The target was a protein from Myxococcaceae containing the N-terminal domain of the thiol:disulfide interchange protein DsbD.

Target sequence: MDPASLYEVTTEGTSTQVKAGEKGTFVLAIKSKAGAHVSDEAPLKLELKGSQLTPAKEKLVLADSVARKAEGQAFADPRFEVPFTAAAAGKGSLDAKLVFFICTEKLCARQQKTFSLPVEVL

Starting 70-residue minibinder: NNSGASRAEIRRIRREMERLRGKMRAWRERLEEAEERGASDAELFRLATKLDRFTRMYVRAERALREAMQ

Structure prediction before any mutation:
Amino acid sequence: MDPASLYEVTTEGTSTQVKAGEKGTFVLAIKSKAGAHVSDEAPLKLELKGSQLTPAKEKLVLADSVARKAEGQAFADPRFEVPFTAAAAGKGSLDAKLVFFICTEKLCARQQKTFSLPVEVL
Amino acid sequence: NNSGASRAEIRRIRREMERLRGKMRAWRERLEEAEERGASDAELFRLATKLDRFTRMYVRAERALREAMQ
Repeated sequence: MDPASLYEVTTEGTSTQVKAGEKGTFVLAIKSKAGAHVSDEAPLKLELKGSQLTPAKEKLVLADSVARKAEGQAFADPRFEVPFTAAAAGKGSLDAKLVFFICTEKLCARQQKTFSLPVEVL
Repeated sequence: NNSGASRAEIRRIRREMERLRGKMRAWRERLEEAEERGASDAELFRLATKLDRFTRMYVRAERALREAMQ
């Protein structure tokens, strides 16, 4: 089984336009499929860098996730919401590298995903 | 207070949870060390799978404790 089929990663909700001097938000969420979960004990690392943009935090770990476990669930799907600022109008970008472990009853596999998201500063 | 379980059963579950937490710490440390030294995907797979097995056992014990204290 391909471990990448056990989850999806989305950046939905990430600001694609911001006014200079105002804040945007980078959003990243992992959605595990039935029978799978993101390991909460193995390391999760999210590195976030801005070009012409300044994220509030560049190195994130699972403790930075804003997700909470639903009642009766053993594991929560991680979610990150990271503010960023832009000083001057122009083209910017957010570049993210995510490393985590996806697990089922039978296996855990290390996963790495990268994203490059354009953000227009007005 | 002790609906559903005796004090002895609650103590047994708590001892099991402490044992499992120790296993989780040890296997997490091994996984982190292996990742830092660039271990193979196969080794990382084995270590992470073992860590998750203890994690899931801990989760089950935690649920049992909550129910015993209901």

The site centered on the target's Phe101, Cys103, Leu107 and Cys108, beside loops carrying His37, Glu41 to Pro43, Ala74 and Phe75. Lys45 and Arg110 supplied positive charge, and the binder met this surface with two helices. All structures and binding effects described here were computed, not measured, and may be mistaken.

## Candidate 1: Glu35→Asp

Glu35→Asp improved predicted binding. The shorter acid, on the binder's first helix, kept the salt bridge to the target's Arg110, and binder Arg28 gained packing against the target's Glu41. A less flexible side chain may have held the same charge pair at lower cost. This design became the incumbent.

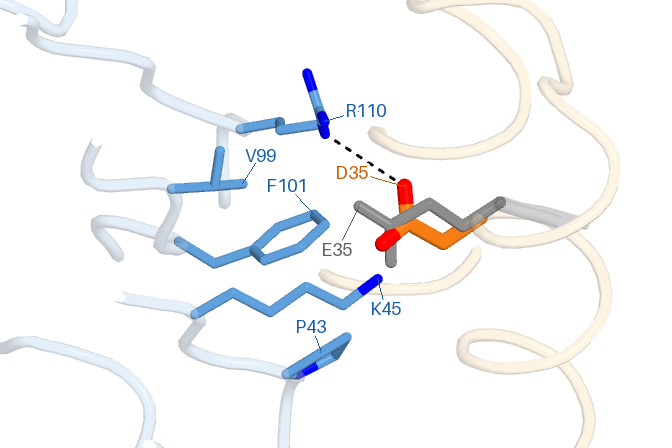
Glu35→Asp near the target's Lys45 and Arg110, with the old side chain gray, the new one orange and target residues blue. Throughout, dashed lines are the polar contacts of just the one model drawn; some don't hold up in repeat predictions, and the text doesn't count them.

## Candidate 2: Ala48→Thr and Arg56→Leu

Together, Ala48→Thr and Arg56→Leu were strongly disfavored by the calculation, which found no reliable binding arrangement. On the second helix, Ala48 had nestled against the target's Phe101 and Cys108, while Arg56 had hydrogen-bonded to the backbone of its Glu105. Threonine may have crowded the first spot, and leucine could not form that bond. Neither edit was kept.

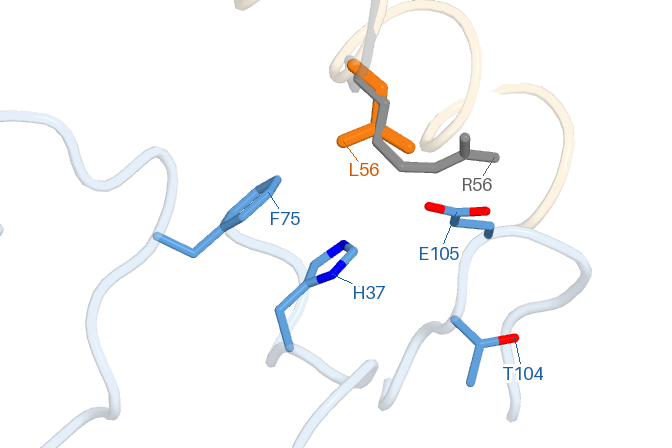
Arg56→Leu beside the target's His37, Phe75 and Glu105.

## Candidate 3: Thr55→Val and Val59→Met

With Thr55→Val and Val59→Met, predicted binding fell sharply. Both second-helix positions retained their contacts around the target's Ala74 and Phe75, and Val55 also reached its Glu41. Binder Arg56 lost touch with the target's His37, but these small shifts did not explain so large a drop.

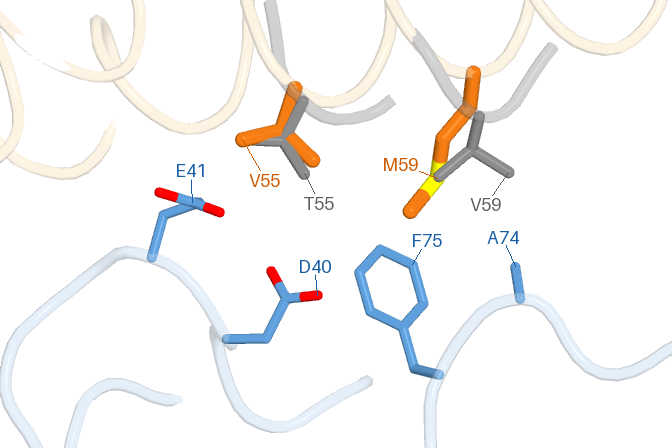
Thr55→Val and Val59→Met by the target's Glu41, Ala74 and Phe75.

## Candidate 4: Asp52→His and Thr55→Val

The predicted effect of Asp52→His with Thr55→Val was negative. Asp52 had hydrogen-bonded to the target's His37 while resting against Cys103 and Cys108. Histidine gave up that bond and instead reached the target's Leu107 and Thr104 backbone, as Val55 moved from Phe75 to Glu41. Losing the His37 bond was a plausible cause, though the edits were not separated.

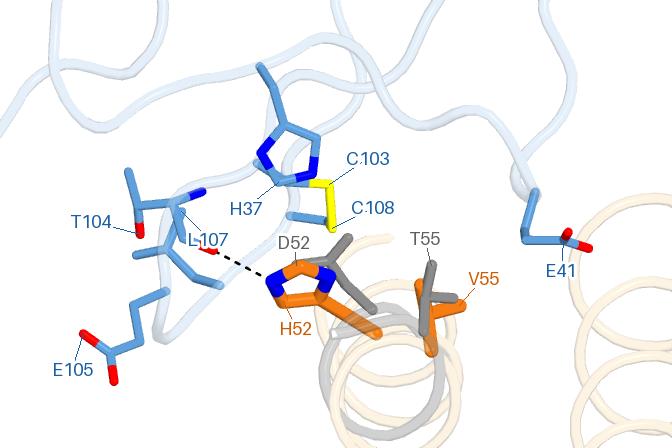
Asp52→His and Thr55→Val with the target's His37, Glu41 and Thr104.

## Candidate 5: Asp52→Asn

Asp52→Asn left predicted binding essentially unchanged. The amide preserved the hydrogen bond to the target's His37 and added one to the Thr104 backbone, while binder Arg56 lost its bond to the target's Glu105 backbone. Position 52 apparently did not need a negative charge. The incumbent kept aspartate.

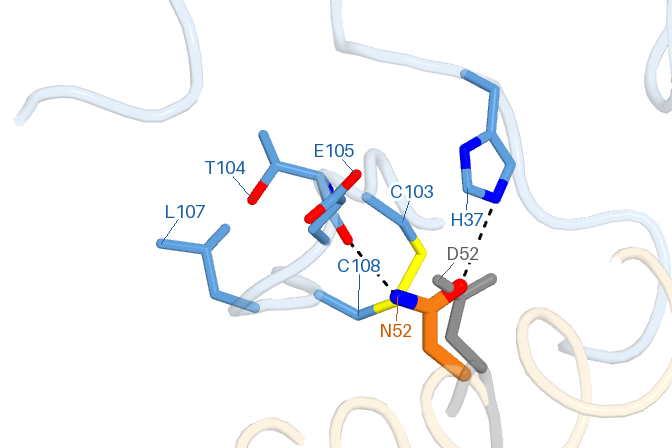
Asp52→Asn among the target's His37, Cys103 and Thr104.

## Candidate 6: Leu44→Ile and Asp52→Asn

Pairing Leu44→Ile with Asp52→Asn made no appreciable difference to predicted binding. On the second helix, Ile44 settled against the target's Phe101 and Arg110, which leucine had only grazed. Binder Asp41 and Arg56 formed salt bridges to the target's Arg110 and Glu105, respectively, but Arg56 again lost its backbone bond. The added contacts brought no net gain.

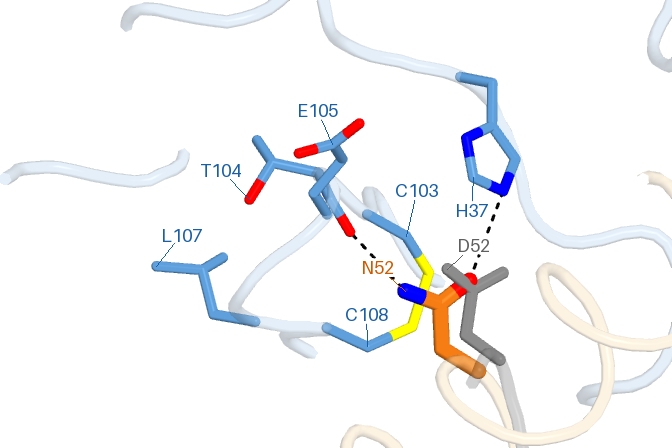
Asp52→Asn near the target's His37, Thr104 and Glu105.

## Candidate 7: Ala48→Arg and Asp52→Asn

Ala48→Arg with Asp52→Asn greatly reduced predicted binding, and the binder could not be placed with confidence. Since Asn52 alone had been tolerated, arginine was the likely cause. Its long, charged side chain probably could not fit where alanine's methyl group met the target's Phe101 and Cys108.

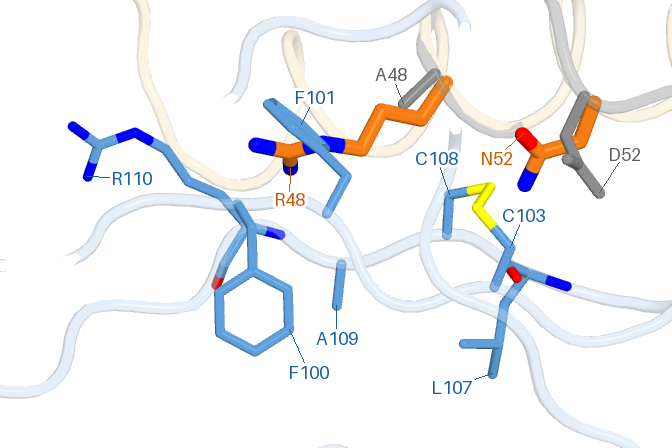
Ala48→Arg and Asp52→Asn, laid onto the earlier design's pose, by the target's Phe101, Cys108 and Arg110.

## Candidate 8: Asp52→Val and Arg66→Leu

The calculation heavily disfavored Asp52→Val with Arg66→Leu and gave no dependable complex. Binder Arg66 had only brushed the target's Gly72, so suspicion fell mainly on position 52, where valine offered no hydrogen-bonding partner for the target's His37.

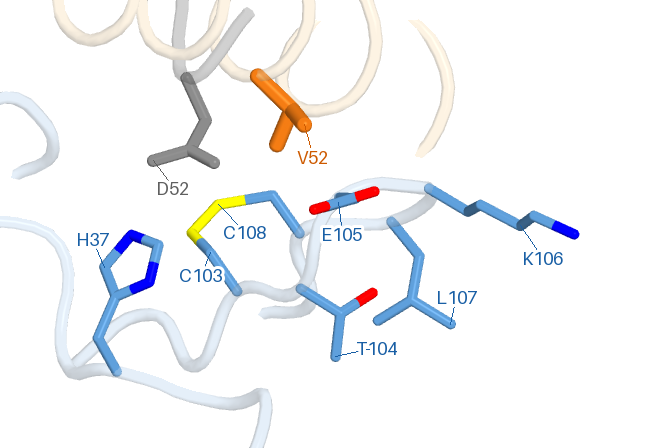
Asp52→Val beside the target's His37, Cys103 and Cys108.

## Candidate 9: Thr55→Trp

Thr55→Trp had a large negative predicted effect. Threonine had touched the target's Phe75, whereas the indole also spread over His37, Glu41 and Ala74. Binder Arg28 lost its packing on the target's Glu41, and Arg56 lost its contact with His37 and its bond to the Glu105 backbone. The bulky ring seemed to make room at its neighbors' expense.

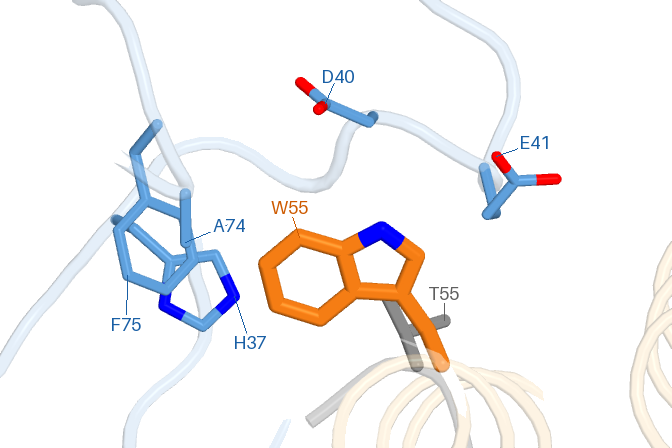
Thr55→Trp amid the target's His37, Glu41, Ala74 and Phe75.

## Candidate 10: Ala26→Gly and Glu32→His

Predicted binding improved with Ala26→Gly and Glu32→His, both on the first helix. His32 still lay against the target's Pro43 and added a hydrogen bond to the Glu41 backbone. Binder Asp35 gained contact with the target's Pro43 and a salt bridge to Lys45, although binder Leu51 left Ala42.

Position 26 had no lasting contact with the target, which made His32 the likelier contributor, but neither edit was tested alone. Both were carried forward in the new incumbent.

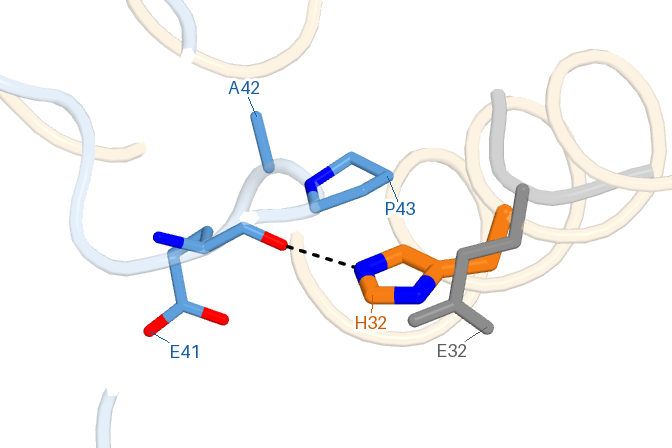
Glu32→His against the target's Glu41, Ala42 and Pro43.

## Candidate 11: His32→Phe

After His32→Phe, predicted binding was about the same. Phenylalanine covered the target's Ala42 and Pro43, and binder Arg28 took over the hydrogen bond to the Glu41 backbone. A salt bridge from binder Glu36 to the target's Lys45 disappeared. Histidine's own bond thus looked replaceable, and a ring near Pro43, or shedding the original acid near Glu41, may have mattered more. His32 stayed.

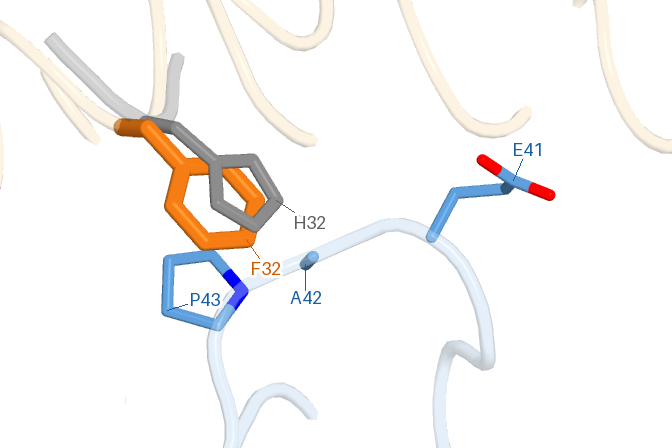
His32→Phe over the target's Ala42 and Pro43.

## Candidate 12: Leu31→Arg and Arg66→Glu

Leu31→Arg and Arg66→Glu together cut predicted binding severely, leaving the binder's placement uncertain. Leu31, on the first helix, had filled a nonpolar patch formed by the target's Ala42, Pro43 and Phe101. Burying a long, charged group there probably cost more than reversing the charge at position 66, which only skimmed the target's Glu71.

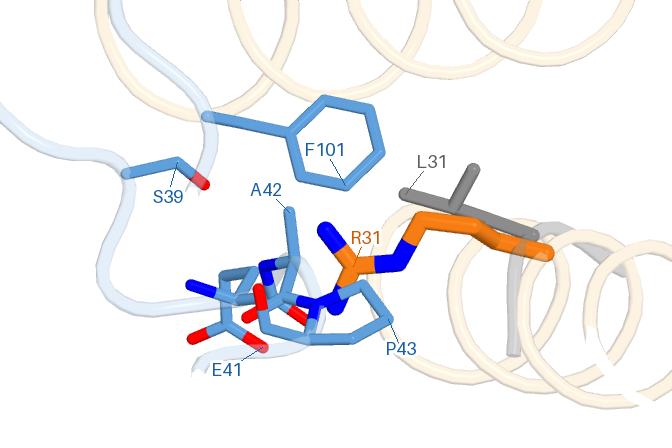
Leu31→Arg, laid onto the earlier design's pose, near the target's Ala42, Pro43 and Phe101.

## Candidate 13: Asp52→Asn

On the updated incumbent, Asp52→Asn had a neutral predicted effect. Asparagine again held the target's His37 and bonded to the Thr104 backbone, and binder Phe45 reached the target's Ala109. Even with Arg56's contacts intact this time, the extra bond earned no advantage, and the edit was not adopted.

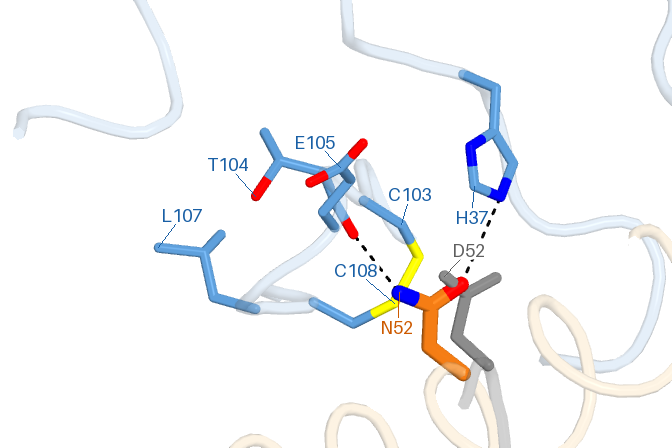
Asp52→Asn with the target's His37, Thr104 and Cys108.

## Candidate 14: Ala48→Glu

Ala48→Glu was strongly disfavored by the calculation, and no credible bound arrangement emerged. This single edit showed how sensitive the spot against the target's Phe101 and Cys108 was. Candidates with threonine, arginine and glutamate there had all fared badly, suggesting a shortage of room whatever the charge.

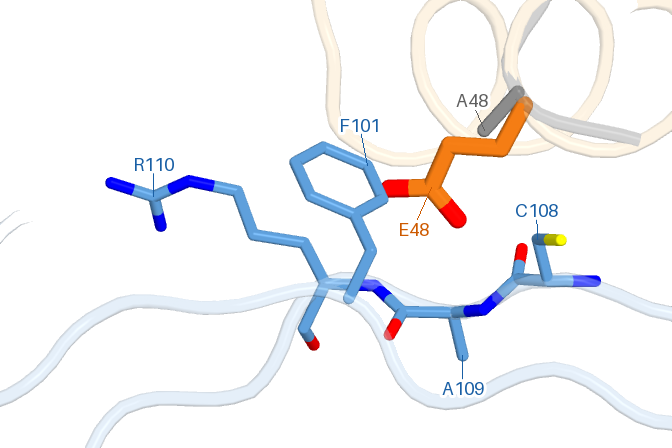
Ala48→Glu, laid onto the earlier design's pose, by the target's Phe101, Cys108 and Arg110.

## Candidate 15: Leu44→Phe

Leu44→Phe reduced predicted binding. The ring kept contact with the target's Phe101 and extended to Arg110. However, binder His32 lost its backbone hydrogen bond, Glu36 its salt bridge, and Phe45 its contact with the target's Cys108. Unlike the leucine-sized isoleucine, phenylalanine may have nudged both helices out of position.

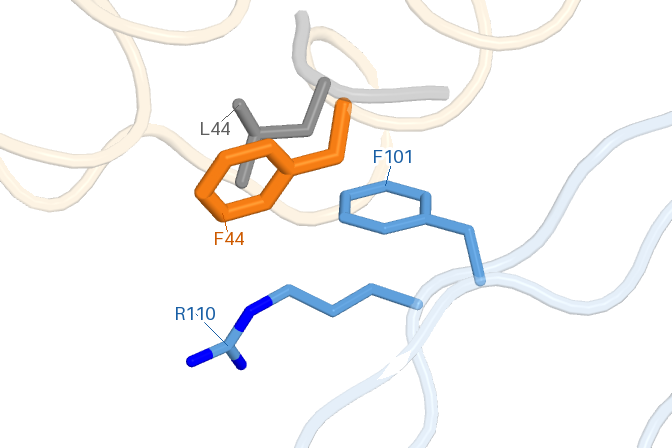
Leu44→Phe next to the target's Phe101 and Arg110.

## Candidate 16: Leu31→Phe and Arg66→Lys

The predicted effect of Leu31→Phe with Arg66→Lys was strongly negative, with no trustworthy model of the complex. Lysine conserved the charge at a peripheral position, which pointed to Phe31. The patch at the target's Ala42, Pro43 and Phe101 appeared to need leucine's size and shape as well as its nonpolar character.

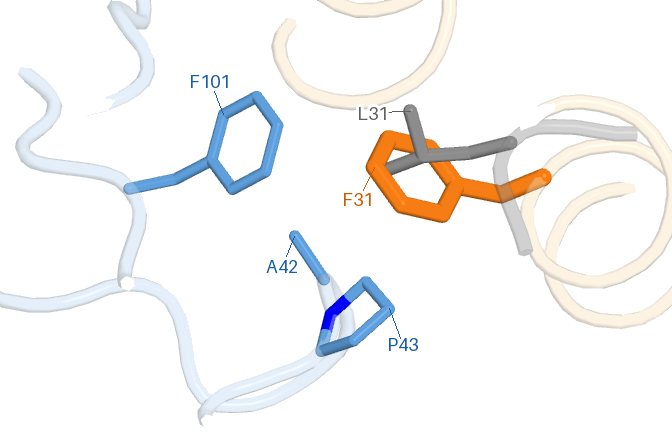
Leu31→Phe beside the target's Ala42, Pro43 and Phe101.

## Candidate 17: Asp52→Asn and Thr55→Val

Asp52→Asn with Thr55→Val left predicted binding about level with the incumbent. Asn52 kept the bond to the target's His37, and Val55 sat against its Phe75 as the similarly shaped threonine had, though binder Glu36 lost its salt bridge. This tolerance of valine suggested that Met59 and His52 had driven the losses in candidates 3 and 4. Neither edit was retained.

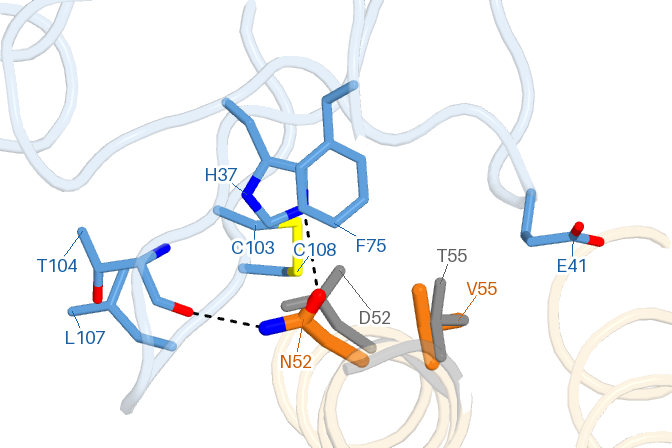
Asp52→Asn and Thr55→Val with the target's His37, Phe75 and Thr104.

## The final design

Candidate 10 was the best overall, carrying Ala26→Gly, Glu32→His and Glu35→Asp. Its predicted binding was much improved over the start, and its interface was modelled with confidence.

Final sequence: NNSGASRAEIRRIRREMERLRGKMRGWRERLHEADERGASDAELFRLATKLDRFTRMYVRAERALREAMQ

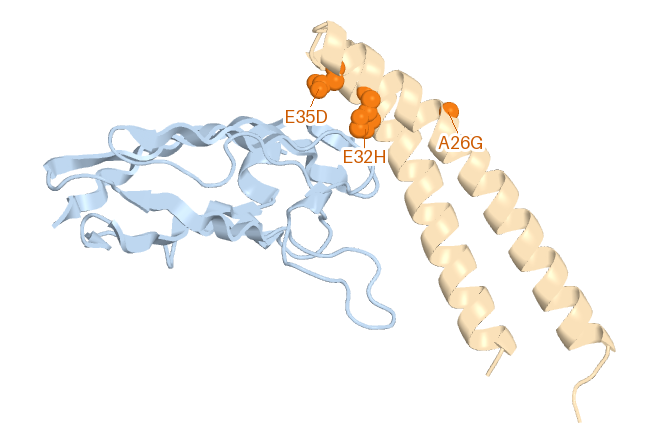
The final complex, with the target pale blue, the binder pale orange and side chains that differ from the start as orange spheres.

## What the target wanted

The predictions favored a close-fitting nonpolar center: binder Leu31 against the target's Ala42, Pro43 and Phe101, Ala48 against Phe101 and Cys108, and leucine or isoleucine at 44. Binder Phe45 and Thr49, never varied, added packing around the target's Leu107 and a hydrogen bond to the Cys108 backbone.

Around that center, they favored aspartate or asparagine at binder position 52 to bond with the target's His37, and threonine or valine at 55 beside Phe75. On the first helix, histidine or phenylalanine at 32 suited the target's Pro43, and Asp35 paired with its Lys45 and Arg110. Binder Arg28 and Arg56 stayed in place to engage the target's Glu41 and Glu105.

The calculation disfavored enlarging Ala48, putting a large aromatic ring at binder position 44 or 55, and replacing Asp52 with a residue that lost the His37 bond. On the evidence of paired edits, it also argued against arginine or phenylalanine at 31 and methionine at 59. Added contacts did not reliably improve predicted binding, particularly when extra bulk disturbed those already present.